# A minibinder interface on an Anaerococcus YbaK domain protein

The target was a YbaK/proline--tRNA ligase associated domain protein from Anaerococcus. Its site comprised several loops and neighbouring parts of helices and a strand, faced by two helices of a 63-residue minibinder. All structures and binding effects were computed, and none was tested experimentally.

Target sequence: MSSSKKVFDRLNKLNIKYDMVEHPPAETTEEADKYIEGKKGARTKNLFLANRKNRRYYLIVMDDKKMISLKDYNKLLNEKGMHFLDPKKVYEIMEQEVGIISVFGLMNTNENIKVFFDKDMIEENDLMTFHPDDNTKTLFIKNEDIFKLVKDSGYDYEIFDFKAVINELDF

Starting binder: MSEVEKKLLMMDGALDTIDDAVGILIRNAGTMSKRDARGYLNKVREYAELFIKVLKEVMELVS

In silico complex, binder last:
């Protein structure tokens, strides 16, 4: 079963409705945003990070225009040594390639993953956008339905205020 | 903290994040797929662009 088929099957099982745009492969967030320009929905980036000891993983879903450094993530999450993962480890956990990491990877794992959603993104948008393990497609899904999928995958989530960290760089 | 100090900390954070991603690229250069490599290279590019943007702002502030 292809990875994207698994995503669509799960969405159907959960009765999650979505709109879909098909486009050329989106290799960057800028390309993806251009292909769906003018449509409502949060443009998301998905970050999969680990703490220094690799005892906790983080999936962070945020507005794709926000930029937070790994040092800022240490402070924000009260962690040490926050880092990106090697591609082999990403595959082992999420069954996804690095460039298309998303909430859909949660269906494939039981690892200790904390899931965060950007508060500004959630408050400013009714829909979120994601690639369904296929960077030629963009799905538009209601926020509450994404939360339903996360819970069905066995994970809790937090809506978190990342804006305060970016704007102030406070200690 | 001064505006300059805050911007220098942003530049430091960007460099640290670039270093982490480049480290992954180096460690996995012989085995990484092109798609995964593009993923990390795109992250490096984004933080490099942020670094340059903030650098220009600091240069204006100290001119």
């Amino acid at each position: 079963m292809s990875s994207s088929k698994k995503v669509f099957d799960r969405l159907n099982k959960l009765n999650i409705k979505y709109d879909m745009v098909e486009h050329p492969p989106a290799e960057t967030t800028e390309e993806a945003d251009k292909y769906i320009e003018g449509k409502k929905g949060a443009r998301t980036k998905n970050l999969f990070l680990a703490n220094r000891k690799n005892r906790r993983y983080y999936l962070i879903v945020m507005d794709d225009k926000k930029m937070i450094s790994l040092k800022d993530y240490n402070k924000l999450l009260n962690e040490k040594g926050m880092h990106f993962l090697d591609p082999k480890k990403v595959y082992e956990i999420m069954e996804q390639e690095v460039g298309i990491i998303s909430v859909f990877g949660l269906m494939n794992t039981n690892e200790n993953i904390k899931v965060f959603f950007d508060k500004d993104m959630i408050e400013e948008n009714d829909l979120m956008t994601f690639h369904p393990d296929d960077n030629t497609k963009t799905l538009f899904i209601k926020n509450e339905d994404i939360f339903k999928l996360v819970k069905d995958s066995g994970y809790d989530y937090e809506i978190f205020d990342f804006k305060a960290v970016i704007n102030e760089l406070d200690f | 903290m001064s505006e300059v100090e805050k911007k220098l900390l942003m530049m430091d954070g960007a460099l640290d994040t670039i270093d982490d991603a480049v480290g992954i690229l180096i460690r996995n250069a012989g085995t990484m797929s092109k798609r995964d490599a593009r993923g990390y290279l795109n992250k490096v590019r984004e933080y490099a662009e942020l670094f340059i943007k903030v650098l220009k702002e600091v240069m204006e502030l100290v001119s």

Each trial mutated the best design so far, termed the template, and was compared with it.

## The helix 1 face

Trial 1 combined G13R and D20A in helix 1. Gly13 had grazed target Ser69, while Asp20 had contacted target Leu70, His83 and Phe84, hydrogen-bonding to the Phe84 backbone. The pair appeared highly detrimental to predicted binding. No reliable pose emerged; crowding by arginine or loss of the hydrogen bond may have been responsible.

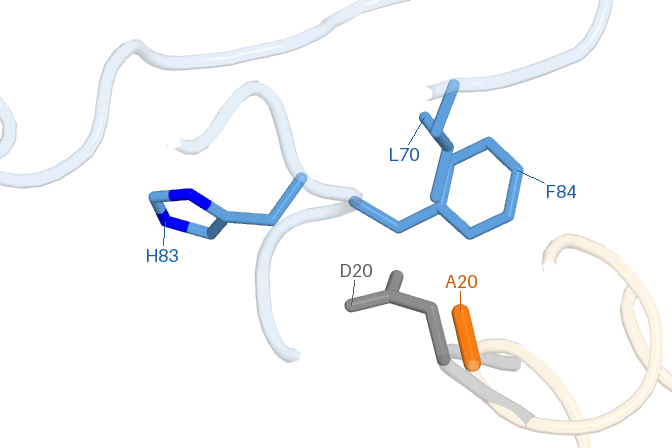
D20A beside target Leu70, His83 and Phe84, with the old side chain gray, the new one orange and target residues blue. The close-ups each come from a single predicted structure, whose polar contacts are dashed; only those that persist from model to model count as bonds in the text.

Trial 2 introduced I24E where isoleucine had rested on target Phe84. It greatly weakened the modelled interaction. The binder could not be placed with confidence, plausibly because a carboxylate suited the aromatic surface poorly.

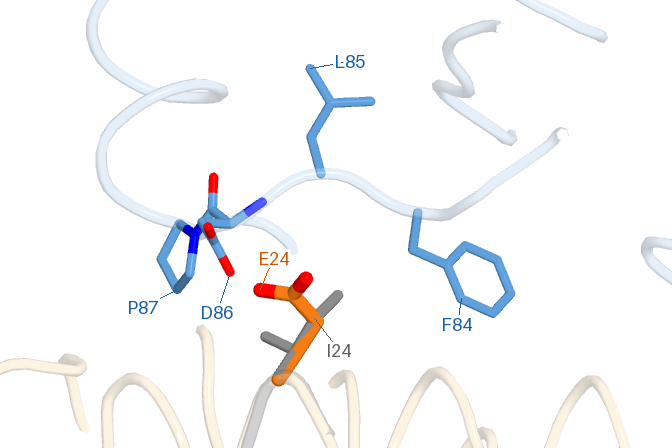
I24E, overlaid on the template's pose, near target Phe84, Leu85 and Asp86.

Trial 3 tested I24W at the same contact with target Phe84. Predicted engagement fell far below the template's. The pose was again uncertain, suggesting that size or shape mattered here as well as hydrophobicity.

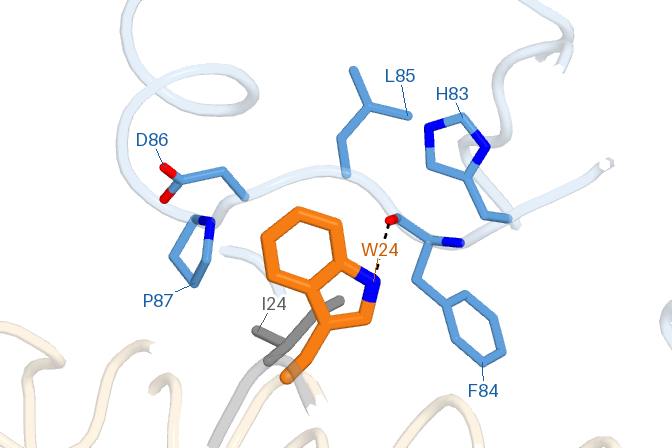
I24W near target His83, Phe84, Leu85 and Asp86.

## Helix 2 and the connecting loop

Trial 4 examined D36I and Y47L in helix 2. Asp36 had touched target Pro87, near Glu97, and Tyr47 had lain against target Met67 and Ile68; they hydrogen-bonded to the target backbone at Val98 and Ile68, respectively. Computed binding was sharply diminished. No dependable pose remained, perhaps because neither aliphatic side chain could form hydrogen bonds.

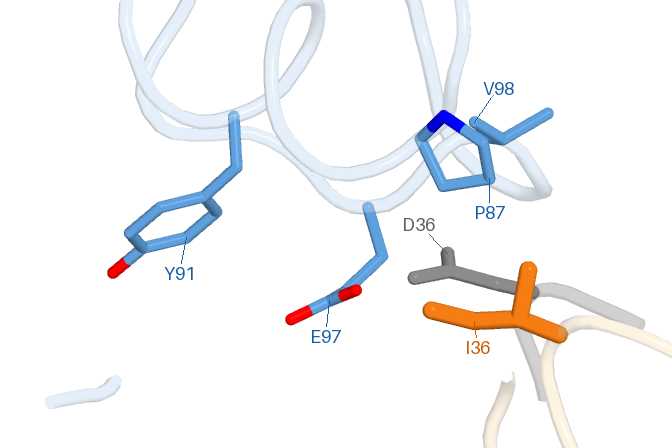
D36I beside target Pro87, Glu97 and Val98.

Trial 5 made R45K, replacing a helix 2 arginine salt-bridged to target Glu30. The prediction was a loss in binding. Lysine held no stable contact despite its equal charge, so the bridge probably depended on arginine's reach or geometry.

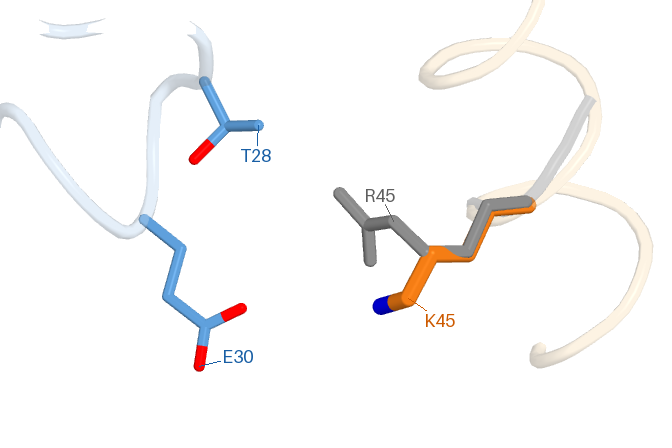
R45K near target Thr28 and Glu30.

Trial 6 paired N42H with L50M in helix 2. Asn42 had hydrogen-bonded to the backbone of target Glu27, and Leu50 had touched target Met67. The pair appeared highly beneficial to predicted binding and was carried forward. His42 lay against target Glu27 and Thr28, while Met50 retained the contact with target Met67. A flat ring and a flexible thioether may have fitted these loops better, but their contributions were not separated.

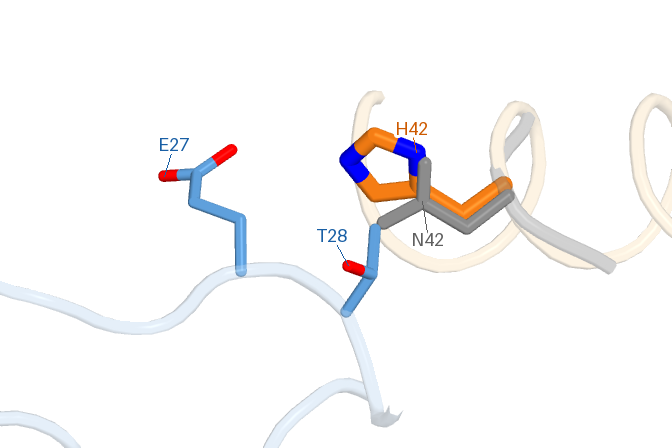
N42H beside target Glu27 and Thr28.

Trial 7 combined M32W, at a loop residue touching target Pro87, with H42N, reverting the histidine against target Glu27 and Thr28. Together they greatly weakened the modelled interaction. Asn42 recovered its backbone hydrogen bond, but Trp32 found no lasting partner and binder Asn28 left target Pro87. Lost packing at either site could have contributed.

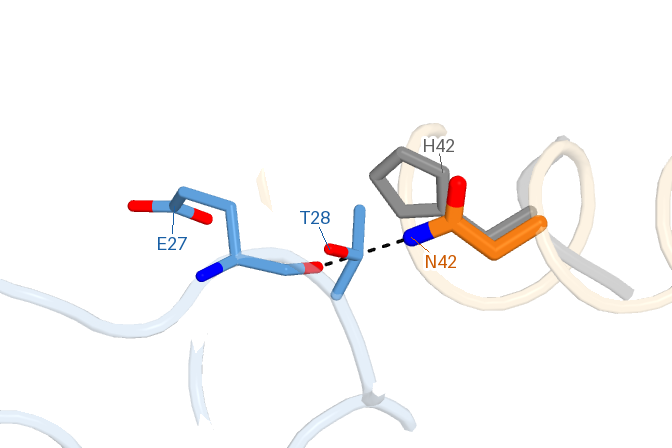
H42N beside target Glu27 and Thr28.

## The Phe84 patch and its polar surroundings

Trial 8 introduced D16S and R27S in helix 1, where Asp16 had contacted target Lys71 and Arg27 had formed a salt bridge with target Asp86. Predicted engagement was much reduced. Ser16 still touched the lysine, but Ser27 had no persistent contact and binder His42 lost target Glu27. Removing charges complementary to the target was a likely cause.

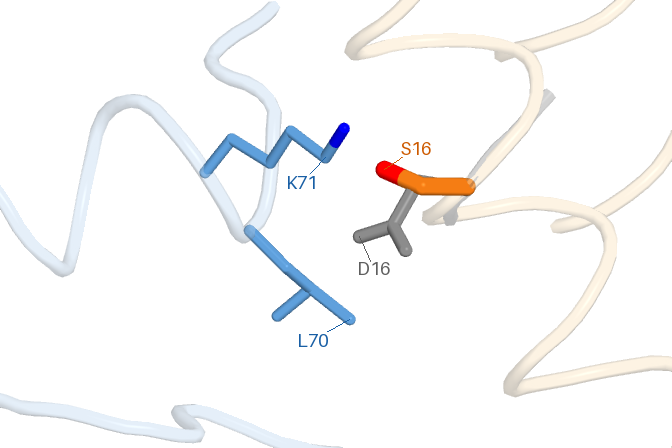
D16S near target Leu70 and Lys71.

Trial 9 examined D36S with H42N. Asp36 had bonded to the backbone of target Val98, and His42 had covered target Glu27 and Thr28. Computed binding was greatly diminished. Ser36 only skimmed the target, and binder Arg35 lost its bridge to target Glu97. Hydrogen bonds from binder Ser33 to that glutamate and from Asn42 to target Glu27 apparently did not compensate.

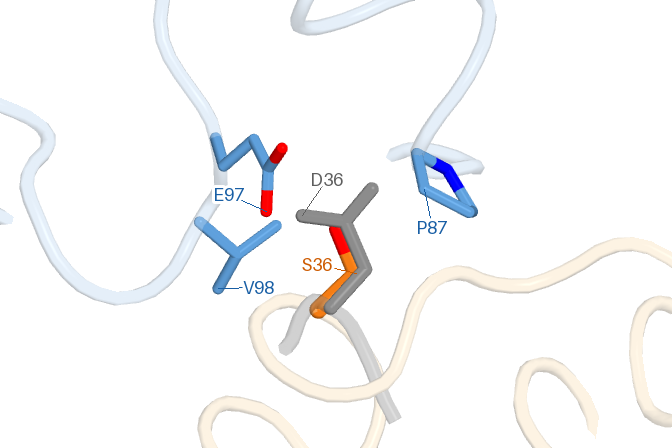
D36S beside target Pro87, Glu97 and Val98.

Trial 10 made R27K and Y40W. Arg27 had paired with target Asp86; Tyr40, in helix 2, had contacted target Pro87 and Val98 and bonded to the Leu85 backbone. A large loss in binding was predicted. Lys27 preserved the salt bridge, whereas Trp40 met target Phe84 and Val98 without the hydrogen bond. The missing hydroxyl was a plausible cause, though it was not tested alone.

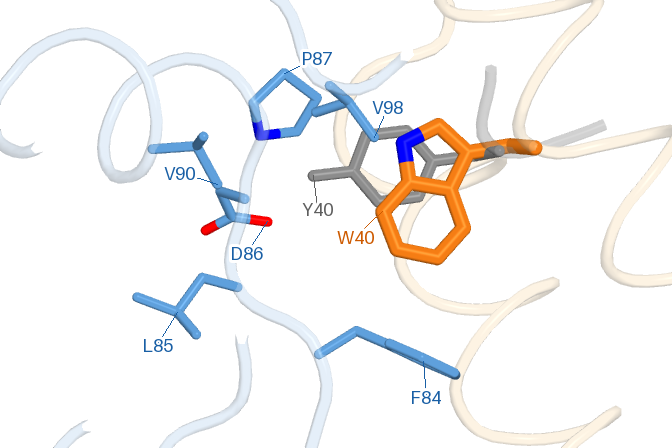
Y40W among target Phe84, Leu85, Pro87 and Val98.

Trial 11 introduced A21L at a helix 1 alanine touching target Phe84. It appeared beneficial to predicted binding and joined N42H and L50M in the template. Leu21 kept the contact, and binder Tyr40 also reached that ring as Thr17 left it. Binder Asp36 and Glu49 gained packing against target Val98 and Phe171, respectively. Leucine probably filled the space beside the ring more completely.

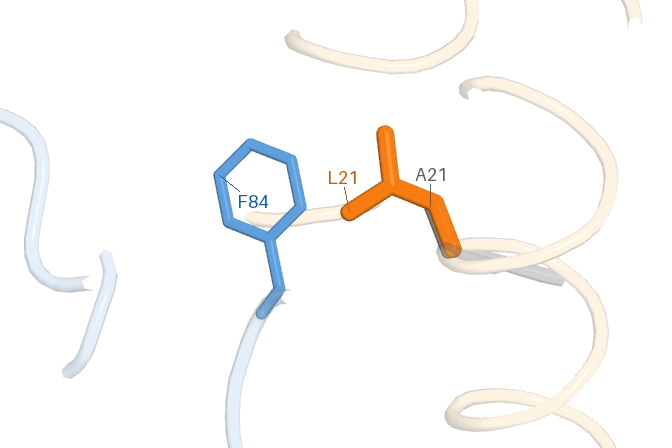
A21L beside target Phe84.

Trial 12 tested K43V at a helix 2 lysine that also lay against target Phe84. It left the modelled interaction essentially unchanged and was not retained. Val43 only brushed the ring, and binder Glu49 lost target Phe171, suggesting that neither contact was critical.

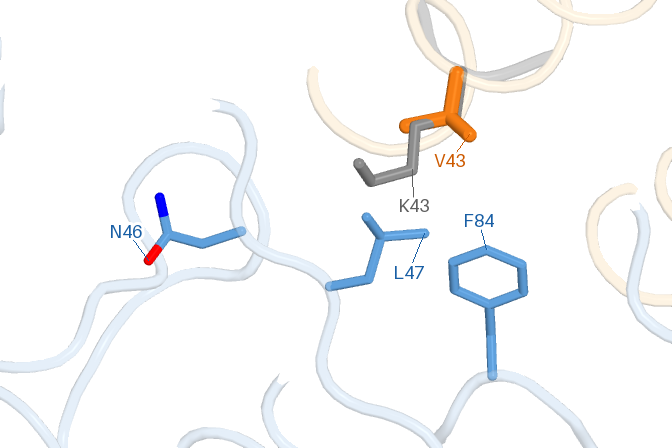
K43V near target Asn46, Leu47 and Phe84.

Trial 13 combined D16N and Y40E. Asp16 had touched target Lys71, while Tyr40 had sat among target Phe84, Pro87 and Val98, bonded to the Leu85 backbone. Predicted engagement dropped steeply. Asn16 kept its contact, but Glu40 reached only target Val98, and packing elsewhere loosened. A carboxylate was probably a poor substitute for a ring in these nonpolar surroundings, although neutralizing Asp16 may also have mattered.

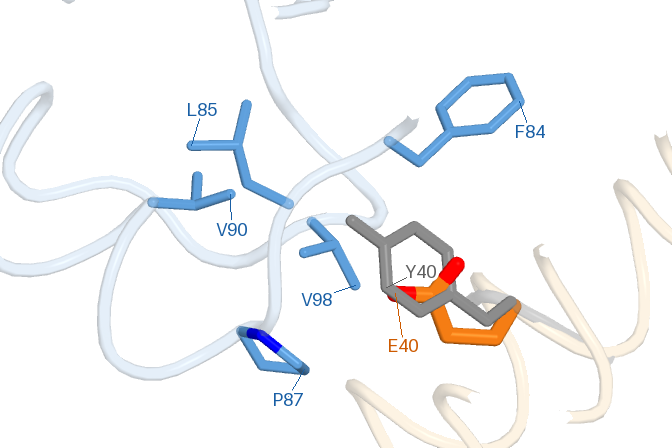
Y40E among target Phe84, Leu85, Pro87 and Val98.

## Polar positions across both helices

Trial 14 examined E46R and Y47R in helix 2. Glu46 had bridged to target Lys45 and touched target Met67, close to Glu30; Tyr47 had engaged target Met67 and Ile68. Computed binding was severely diminished. Arg46 paired with target Glu30 and bonded to the Asp64 backbone, but both arginines approached target Lys45, and Arg47 lost target Ile68. Repulsion and the missing tyrosine contacts likely outweighed the new bonds.

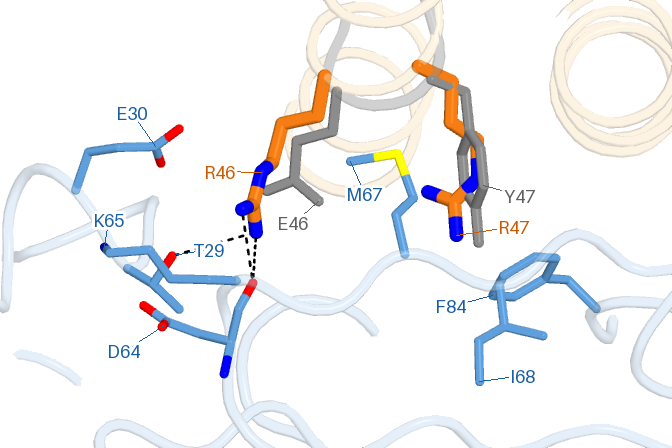
E46R and Y47R near target Glu30, Asp64, Met67 and Ile68.

Trial 15 made H42K at the histidine against target Glu27 and Thr28. The prediction was a loss in binding. Lys42 touched only the threonine, suggesting that ring packing served this acidic loop better than a flexible positive charge.

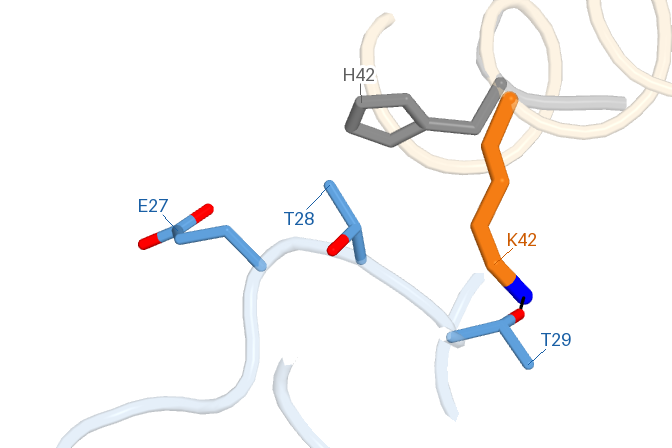
H42K near target Glu27, Thr28 and Thr29.

Trial 16 paired D20L with R35M. Asp20 had contacted target Leu70 and His83 and bonded to the Phe84 backbone; Arg35, in helix 2, had bridged to target Glu97. The pair appeared highly detrimental to predicted binding. Both replacements kept packing but lacked the polar bonds, and binder Asn28 lost its hydrogen bond to target Asp86. Added nonpolar contact seemingly could not replace these interactions.

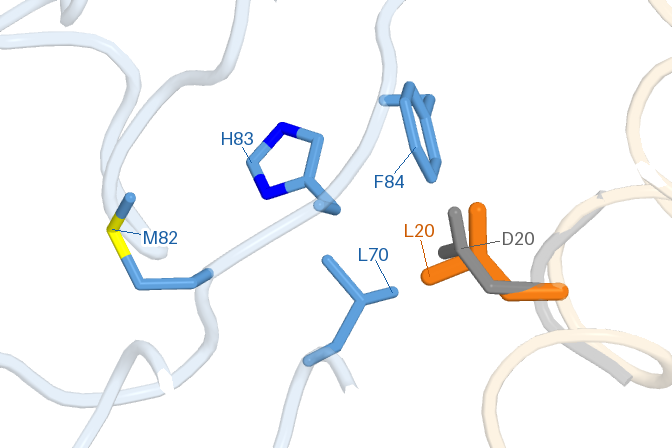
D20L beside target Leu70, His83 and Phe84.

## The interface as a whole

The best design came from trial 11 and carried A21L, N42H and L50M. Its interface was modelled with confidence, and its predicted binding far exceeded that of the starting binder.

Final binder: MSEVEKKLLMMDGALDTIDDLVGILIRNAGTMSKRDARGYLHKVREYAEMFIKVLKEVMELVS

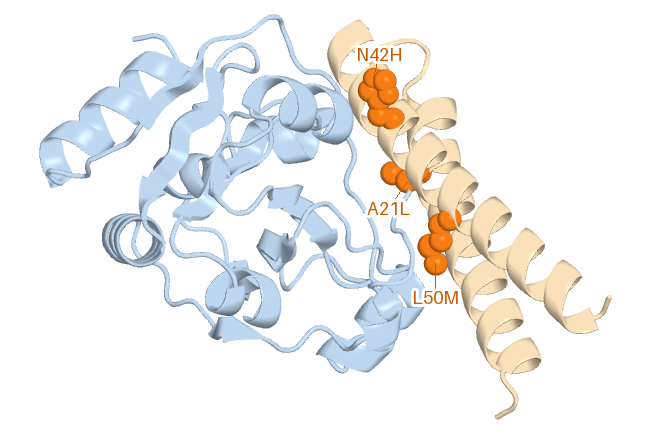
The final complex, with the target pale blue, the binder pale orange and the A21L, N42H and L50M side chains as orange spheres.

The predictions favored a nonpolar cluster of binder Leu21, Ile24 and Tyr40 around target Phe84, with position 43 tolerating lysine or valine. They also favored, jointly, His42 against target Glu27 and Thr28 and Met50 against target Met67 and Leu169.

Around this packing, the preferred binder hydrogen-bonded to the target backbone through Asp20, Asp36, Tyr40 and Tyr47. Its Arg27, Arg35 and Arg45 paired with target Asp86, Glu97 and Glu30, and its Glu46 with target Lys45. Of these positions, only Arg45 was mutated alone, so support for the others was indirect. The models argued against glutamate or tryptophan at binder position 24, lysine at 42 or 45, paired arginines beside target Lys45, and trading backbone hydrogen bonds for hydrophobic contact.